Pairing a Helical Minibinder with a Mixed Greasy and Charged Surface

Some protein surfaces offer a binder one broad oily patch, and others offer a field of charges. The site considered here offers both at once. Aromatic and aliphatic side chains lie among lysines, glutamates, an arginine and exposed backbone, so a binder must bury nonpolar groups without stranding polar ones. The target is an isochorismatase hydrolase from Hymenochaetales, an order of fungi, and the sequence shown may be only one domain of it. The binder is a minibinder of 76 residues. Structures and outcomes alike were computed, not measured: each verdict on binding rests on a predicted interface score.

Target sequence: MSVARAVKLLPSQTIFLLCDLQVKFRPVIHEFDQVLATSNKMLKVAKTLEIPVVISEQNSAKLGHTVPELNVGQLGSLHLKTVDKTLFSLVTPEVENVLRSRSVKSAILMGIESHICILQSALDLVERGYDVHVLADGVSSCNKEEIPFAFARMRQAGVQVTTSESAAY

Starting binder sequence: MSEYEREAKRRFEEAAERVRERIPDPREREYVLSTLRTLYKQARLLAEHNPEDAESLYEFYFKQLNQLLEQAFAEQ

Predicted complex (target, then binder):
């Protein structure tokens, strides 16, 4: 159970980071449709509050692209980039440039997998001094038993593990 | 079991043994073992659902495995 309090986010200093919601992961990720539903809700929040969004794809040549059911098109210019990576963390030099150029202070992470891309990205961002939020209802893994351990590790590092409802308020 | 499936299992078991031997902090050790288990399961499930691409999916898994170990052991 998360005991972290919701931190009031300033939209002008916030970015959403969506990790690896790709076609070939759909049949192998526990509760993929819940993660997708949460992600689409947050994209509506991003549109309303003018919060920029970066999307990552892991080796899209082999794993396919972001699922078409994620309504990225509604974002227009708020969709800053879709980056392709072969590393675990989405915190690449390209993403770091985006964060710096937009004076980002807070990041909200959602996507897969909770204890791989999400966890490593969250830890990298905390190390760099960002306020980091991970949506418990917006992350998952092909190995559901490992999800609670990822959240515990995130909390120990100072990551705010919260829900999409709490983050939206 | 295909040749790639057998090799993937072997590399997973070898990596897990090395992690238990070389990472003294129990929290970090369990994190790395958790990631190893998930990468292996992910590779098996992806290959199962995409048999025509299984060889290349396991090759990508081998790269991910090596990357994880390099990160984990460099921090020791």

Two binder helices faced the site. On helix 2, L39, L45 and L46 met target residues F88, I116, V28 and F25, while R37 paired with target E146 and T38 and K41 reached H115 and the backbone of C142. On helix 3, F60 lay on target Q58 and N59, and Q64, Q67 and L68 lay near F88. In the loop between them, D53 paired with target K24. Each variant below was compared with the parent, the best design up to that point.

The first variant carried Y31->E + N50->L, one mutation on helix 2 and one in the loop. It was strongly disfavored by the calculation, and the parent was kept. In the parent, Y31 lay against target L119 and hydrogen-bonded to Q120, while N50 rested on K24. The variant could not be placed on the target with confidence, so its new contacts cannot be read. Glutamate lacks tyrosine's aromatic surface, which may have mattered beside L119, but the two mutations were not separated.

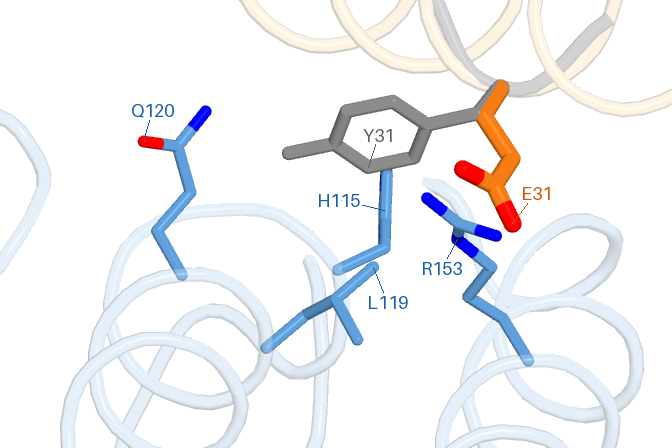
Y31->E laid onto the parent's pose, near target H115, L119, Q120 and R153; the old side chain is gray, the new one orange and the target blue. Here and below, any dashes link polar atoms that lie close in one sampled model; only those that persist from model to model count as bonds in the text.

Next came E75->A, near the end of helix 3. The calculation was indifferent to it, and the parent stayed. Neither the glutamate nor the alanine had a steady contact with the target, which fits the flat result.

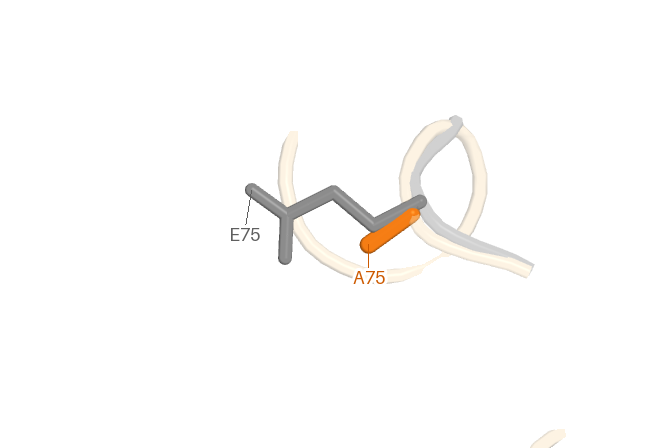
E75->A, with no target residue close enough to be drawn.

Q42->Y altered the middle of helix 2, where Q42 lay against target F25 and hydrogen-bonded to E113. This variant was a poorer predicted binder and was set aside. Y42 kept both interactions and also touched V28, I29 and C142, so the contact list alone does not explain the loss. Tyrosine's larger size may suit this spot badly.

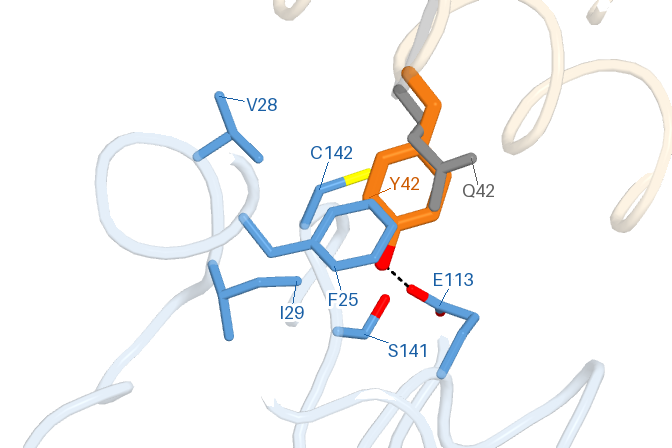
Q42->Y beside target F25, V28, I29, E113, S141 and C142.

L39->W changed another helix 2 residue, one that packed on target F88 and I116. The calculation disfavored it heavily, and L39 remained. W39 still met I116 but no longer F88, and two distant interactions vanished as well: the E28 salt bridge with R153 and the Q71 hydrogen bond to Q120. The bulk of tryptophan probably fits poorly where leucine had touched both nonpolar residues.

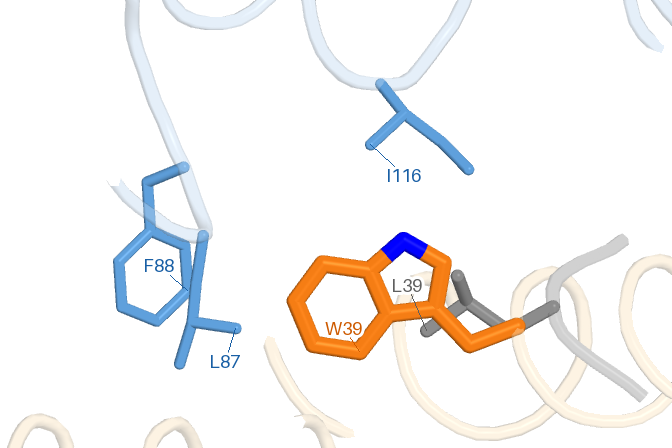
L39->W near target L87, F88 and I116.

On helix 3, F60->Y replaced a phenylalanine that packed on target Q58 and N59. The variant was predicted to bind about as well as the parent, which was retained. Y60 still packed on N59 and now hydrogen-bonded to Q58. Both side chains are aromatic, and the added hydroxyl found a polar partner, though with no clear predicted benefit.

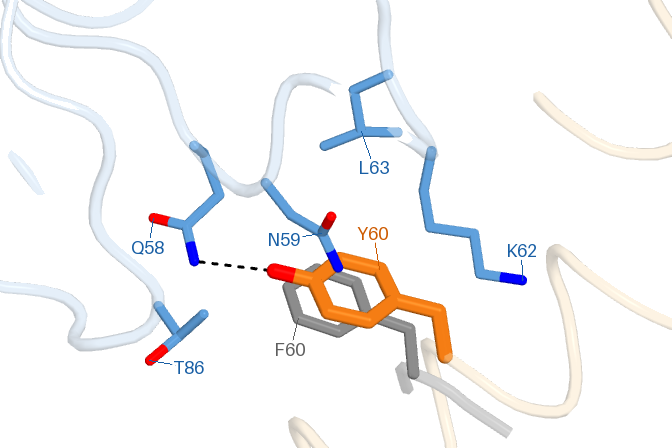
F60->Y with target Q58, N59, K62, L63 and T86.

F60->W + Q67->L then tested two helix 3 positions together. The pair scored level with the parent, so neither mutation was carried forward. W60 packed on target Q58 and N59 just as F60 had, and L67 kept Q67's contacts with L87 and F88. Preserved contacts are a likely reason for the unchanged prediction, although opposing effects could be hidden in a pair.

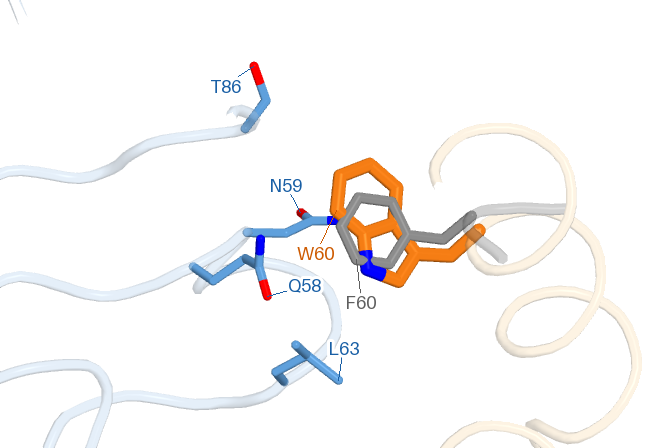
F60->W against target Q58, N59, L63 and T86.

Q64->L fell on the same helix, where Q64 packed on target F88. Again the calculation saw no real difference, and the glutamine stayed. L64 packed on F88 too, so one contact simply stood in for the other. Several helix 2 contacts shifted, some gained and some lost, with no net predicted effect.

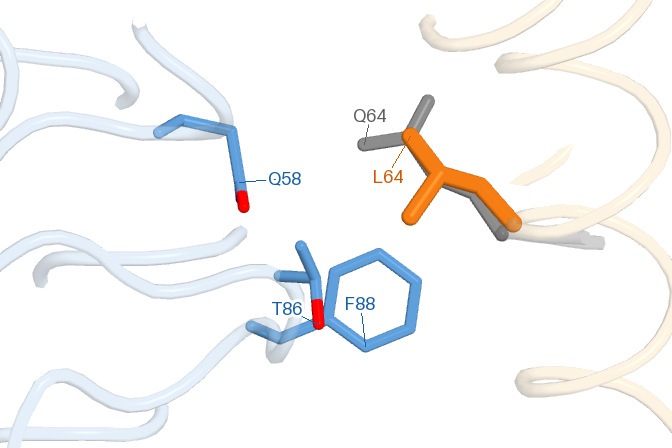
Q64->L beside target Q58, T86 and F88.

With S34->I, a small polar residue of helix 2 became a larger, nonpolar one. The variant was neither favored nor disfavored, and S34 was kept. The serine's hydrogen bond to target E146 was gone, but I34 packed on E146 and F149. The gain in nonpolar contact may have offset the lost polar one.

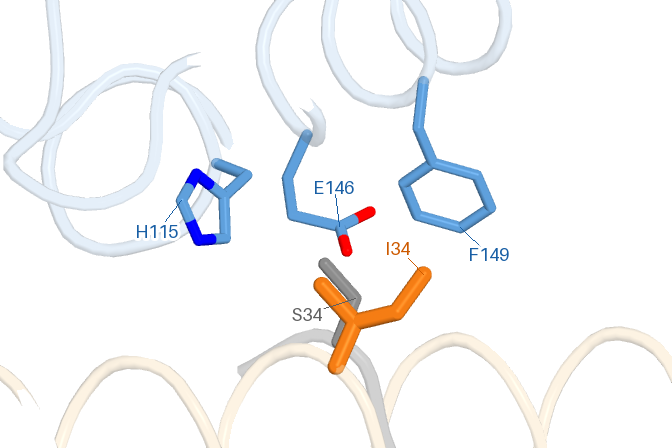
S34->I near target H115, E146 and F149.

Q42->L returned to the middle of helix 2, with the parent's Q42 still packing on target F25 and hydrogen-bonding to E113. The mutation was favored by the calculation, and this variant became the new parent. L42 gave up the hydrogen bond but packed on F25, E113 and C142. A compact nonpolar side chain appears to suit the ground beside F25 better than glutamine or the larger tyrosine. Nearby, Y31 gained a hydrogen bond to the backbone of H115 and K41 one to N143, while L39 lost its packing on I116.

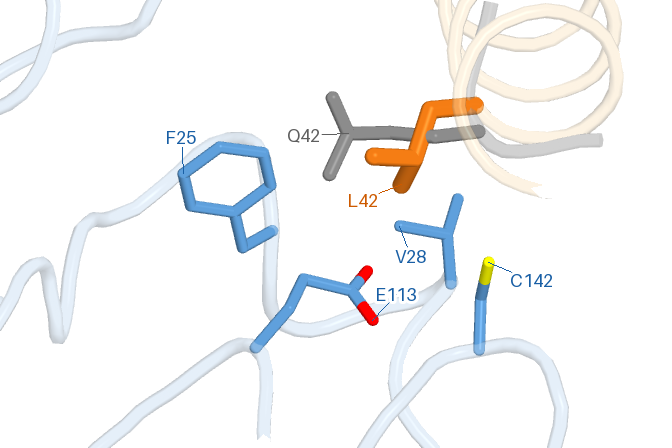
Q42->L with target F25, V28, E113 and C142.

The next variant combined T35->V on helix 2 with K63->E + Q67->R on helix 3. It was a better predicted binder, and all three mutations were carried forward. V35 packed on target I116 as T35 had, but without a hydroxyl. K63 had no steady contact, whereas E63 lightly touched N59 and K62, the latter of opposite charge. Q67 had packed on L87; R67 kept that contact and added packing on T86 and a hydrogen bond to its backbone. Each change is chemically plausible, but nothing here shows which one mattered.

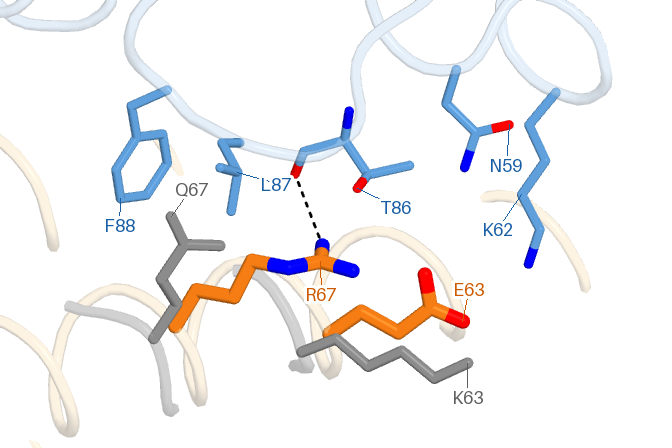
Q67->R and K63->E near target N59, K62, T86, L87 and F88.

Y40->Q + E75->A came next, on helix 2 and helix 3. The calculation favored the pair, and both mutations entered the parent. None of the four side chains, old or new, had a steady contact with the target, so direct contacts do not explain the gain. L46 did pick up packing on F25 and V28, and L42 on E113. E75->A had been neutral alone in the starting design, which hints at Y40->Q, but the pair was not separated in this parent.

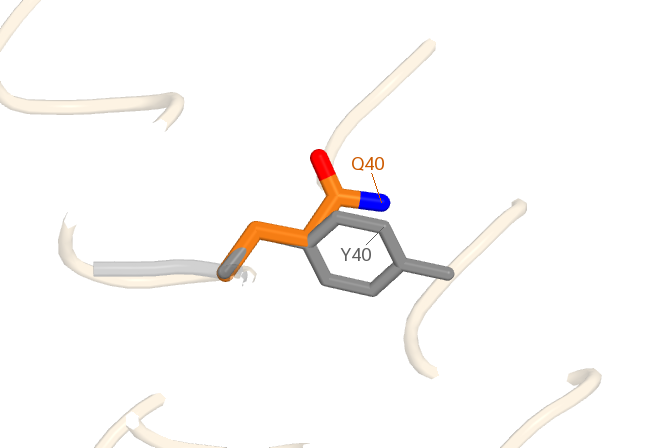
Y40->Q, with no target residue close enough to be drawn.

Q64->I revisited helix 3, where Q64 now hydrogen-bonded to the backbone of target T86. The result was a poorer predicted binder, and Q64 stayed. I64 packed on F88 but, being nonpolar, could not replace the hydrogen bond, a plausible cost.

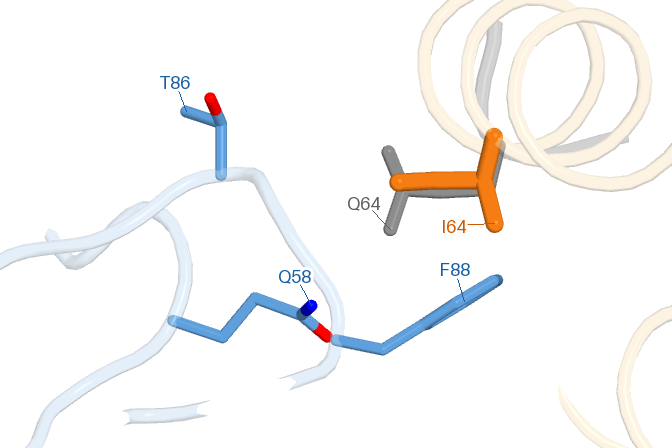
Q64->I near target Q58, T86 and F88.

R27->E + S34->K changed two charges on helix 2. The prediction was essentially unmoved, and the parent was kept. R27 had hydrogen-bonded to target Q156 and, through its own backbone, to R153, despite the like charge of R153 nearby; E27 made only slight contact with R153. S34 had been at the edge of H115 and E146, whereas K34 formed a salt bridge with E146 and packed on F149. The new salt bridge may have balanced the losses at position 27.

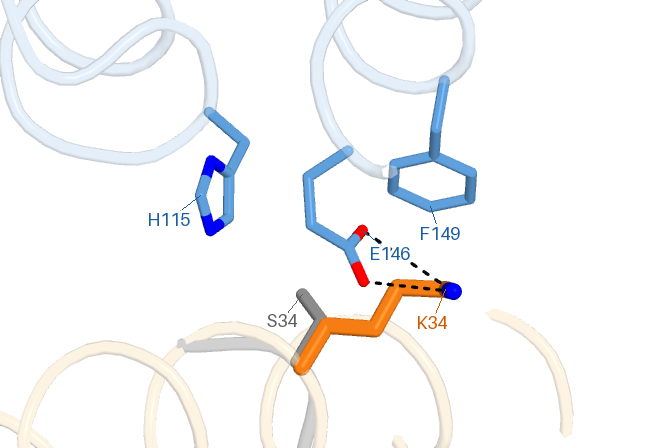
S34->K beside target H115, E146 and F149.

T38->N + L45->F also fell on helix 2. Together they were strongly disfavored, and neither was kept. T38 had hydrogen-bonded to target H115 and N143 and packed on H115 and I116. N38 kept all of this and added hydrogen bonds to E113 and S141, while F45 still packed on V28 as L45 had. The contacts therefore do not account for the drop, and the blame cannot be assigned to either mutation.

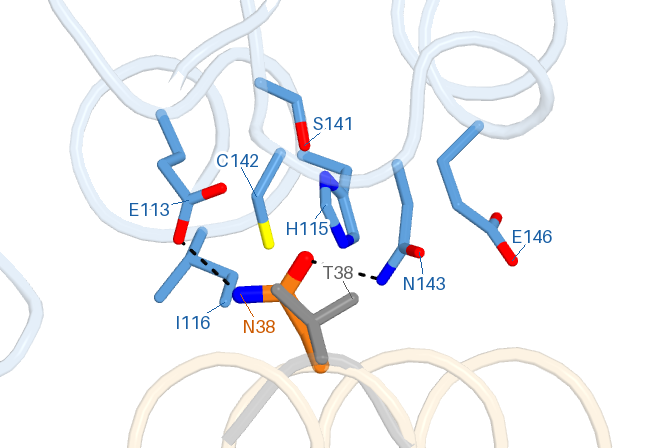
T38->N among target E113, H115, I116, S141, C142, N143 and E146.

Q64->N shortened the helix 3 glutamine while keeping its amide. The calculation disfavored this variant, and the parent stood. N64 packed on target F88 but lost the hydrogen bond to the backbone of T86. The shorter side chain may simply not reach it.

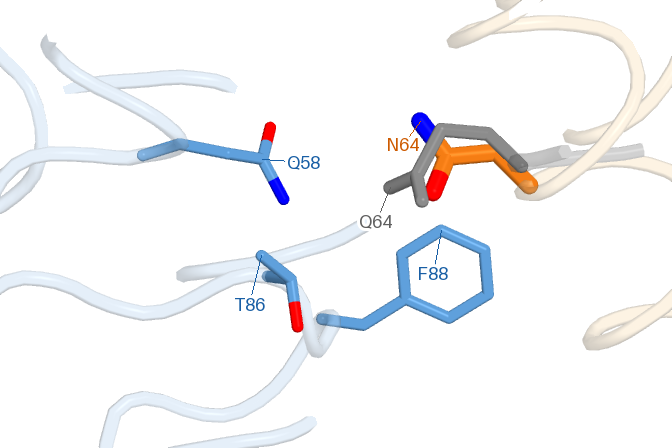
Q64->N with target Q58, T86 and F88.

S34->E + Q64->W + Q71->L spread three mutations over helices 2 and 3. The combination was a far poorer predicted binder and was rejected. E34 sat close to target E146, a like charge, though it also formed a salt bridge with R153. W64 packed on Q58 and F88 in place of the T86 hydrogen bond, and L71 exchanged a hydrogen bond to Q120 for packing on F88. Lost polar partners and the E34-E146 repulsion are possible causes, but they cannot be ranked.

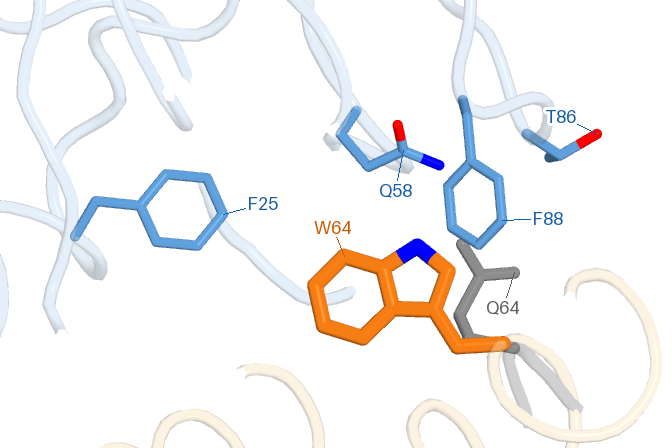
Q64->W near target F25, Q58, T86 and F88.

The overall best design was thus the parent that carried Q42->L, T35->V, K63->E, Q67->R, Y40->Q and E75->A. It was predicted to bind far better than the starting design.

Final binder sequence: MSEYEREAKRRFEEAAERVRERIPDPREREYVLSVLRTLQKLARLLAEHNPEDAESLYEFYFEQLNRLLEQAFAAQ

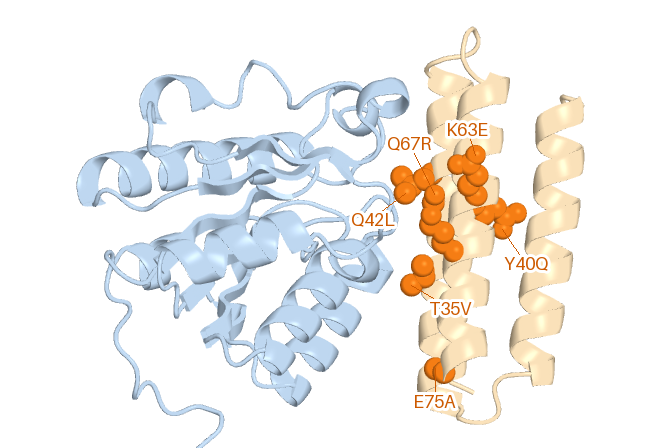
The whole final complex, with the target pale blue, the binder pale orange and the side chains that differ from the start shown as orange spheres.

The predictions favor a binder whose helix 2 sets compact nonpolar side chains against the target's oily residues. Position 42 is the clearest case: leucine beside F25 and C142 was preferred to glutamine, and tyrosine was worse than glutamine. Position 39 also favors leucine over tryptophan, near F88. Position 60 wants an aromatic ring over Q58 and N59, with tyrosine tolerated alone and tryptophan tolerated alongside Q67->L. At position 64, glutamine is preferred once it reaches the backbone of T86; isoleucine and asparagine each lost that bond and scored worse, although leucine was neutral in the starting design, where the bond was absent.

Other lessons carry more doubt. Y31, T38 and L45 are best left alone, since their replacements failed only in pairs. Position 34 tolerated isoleucine, and lysine alongside R27->E; glutamate, which brings a negative charge near E146, appeared only in a poor combination. Valine at 35, glutamate at 63 and arginine at 67 were favored as a set. R37 with E146, K41 with the backbone of C142 and D53 with K24 supply matched polar partners in the final model, but were never varied. What to avoid, on these predictions, is oversized side chains at 39 and 42, and the loss of a polar partner at 64 for the sake of more packing on F88.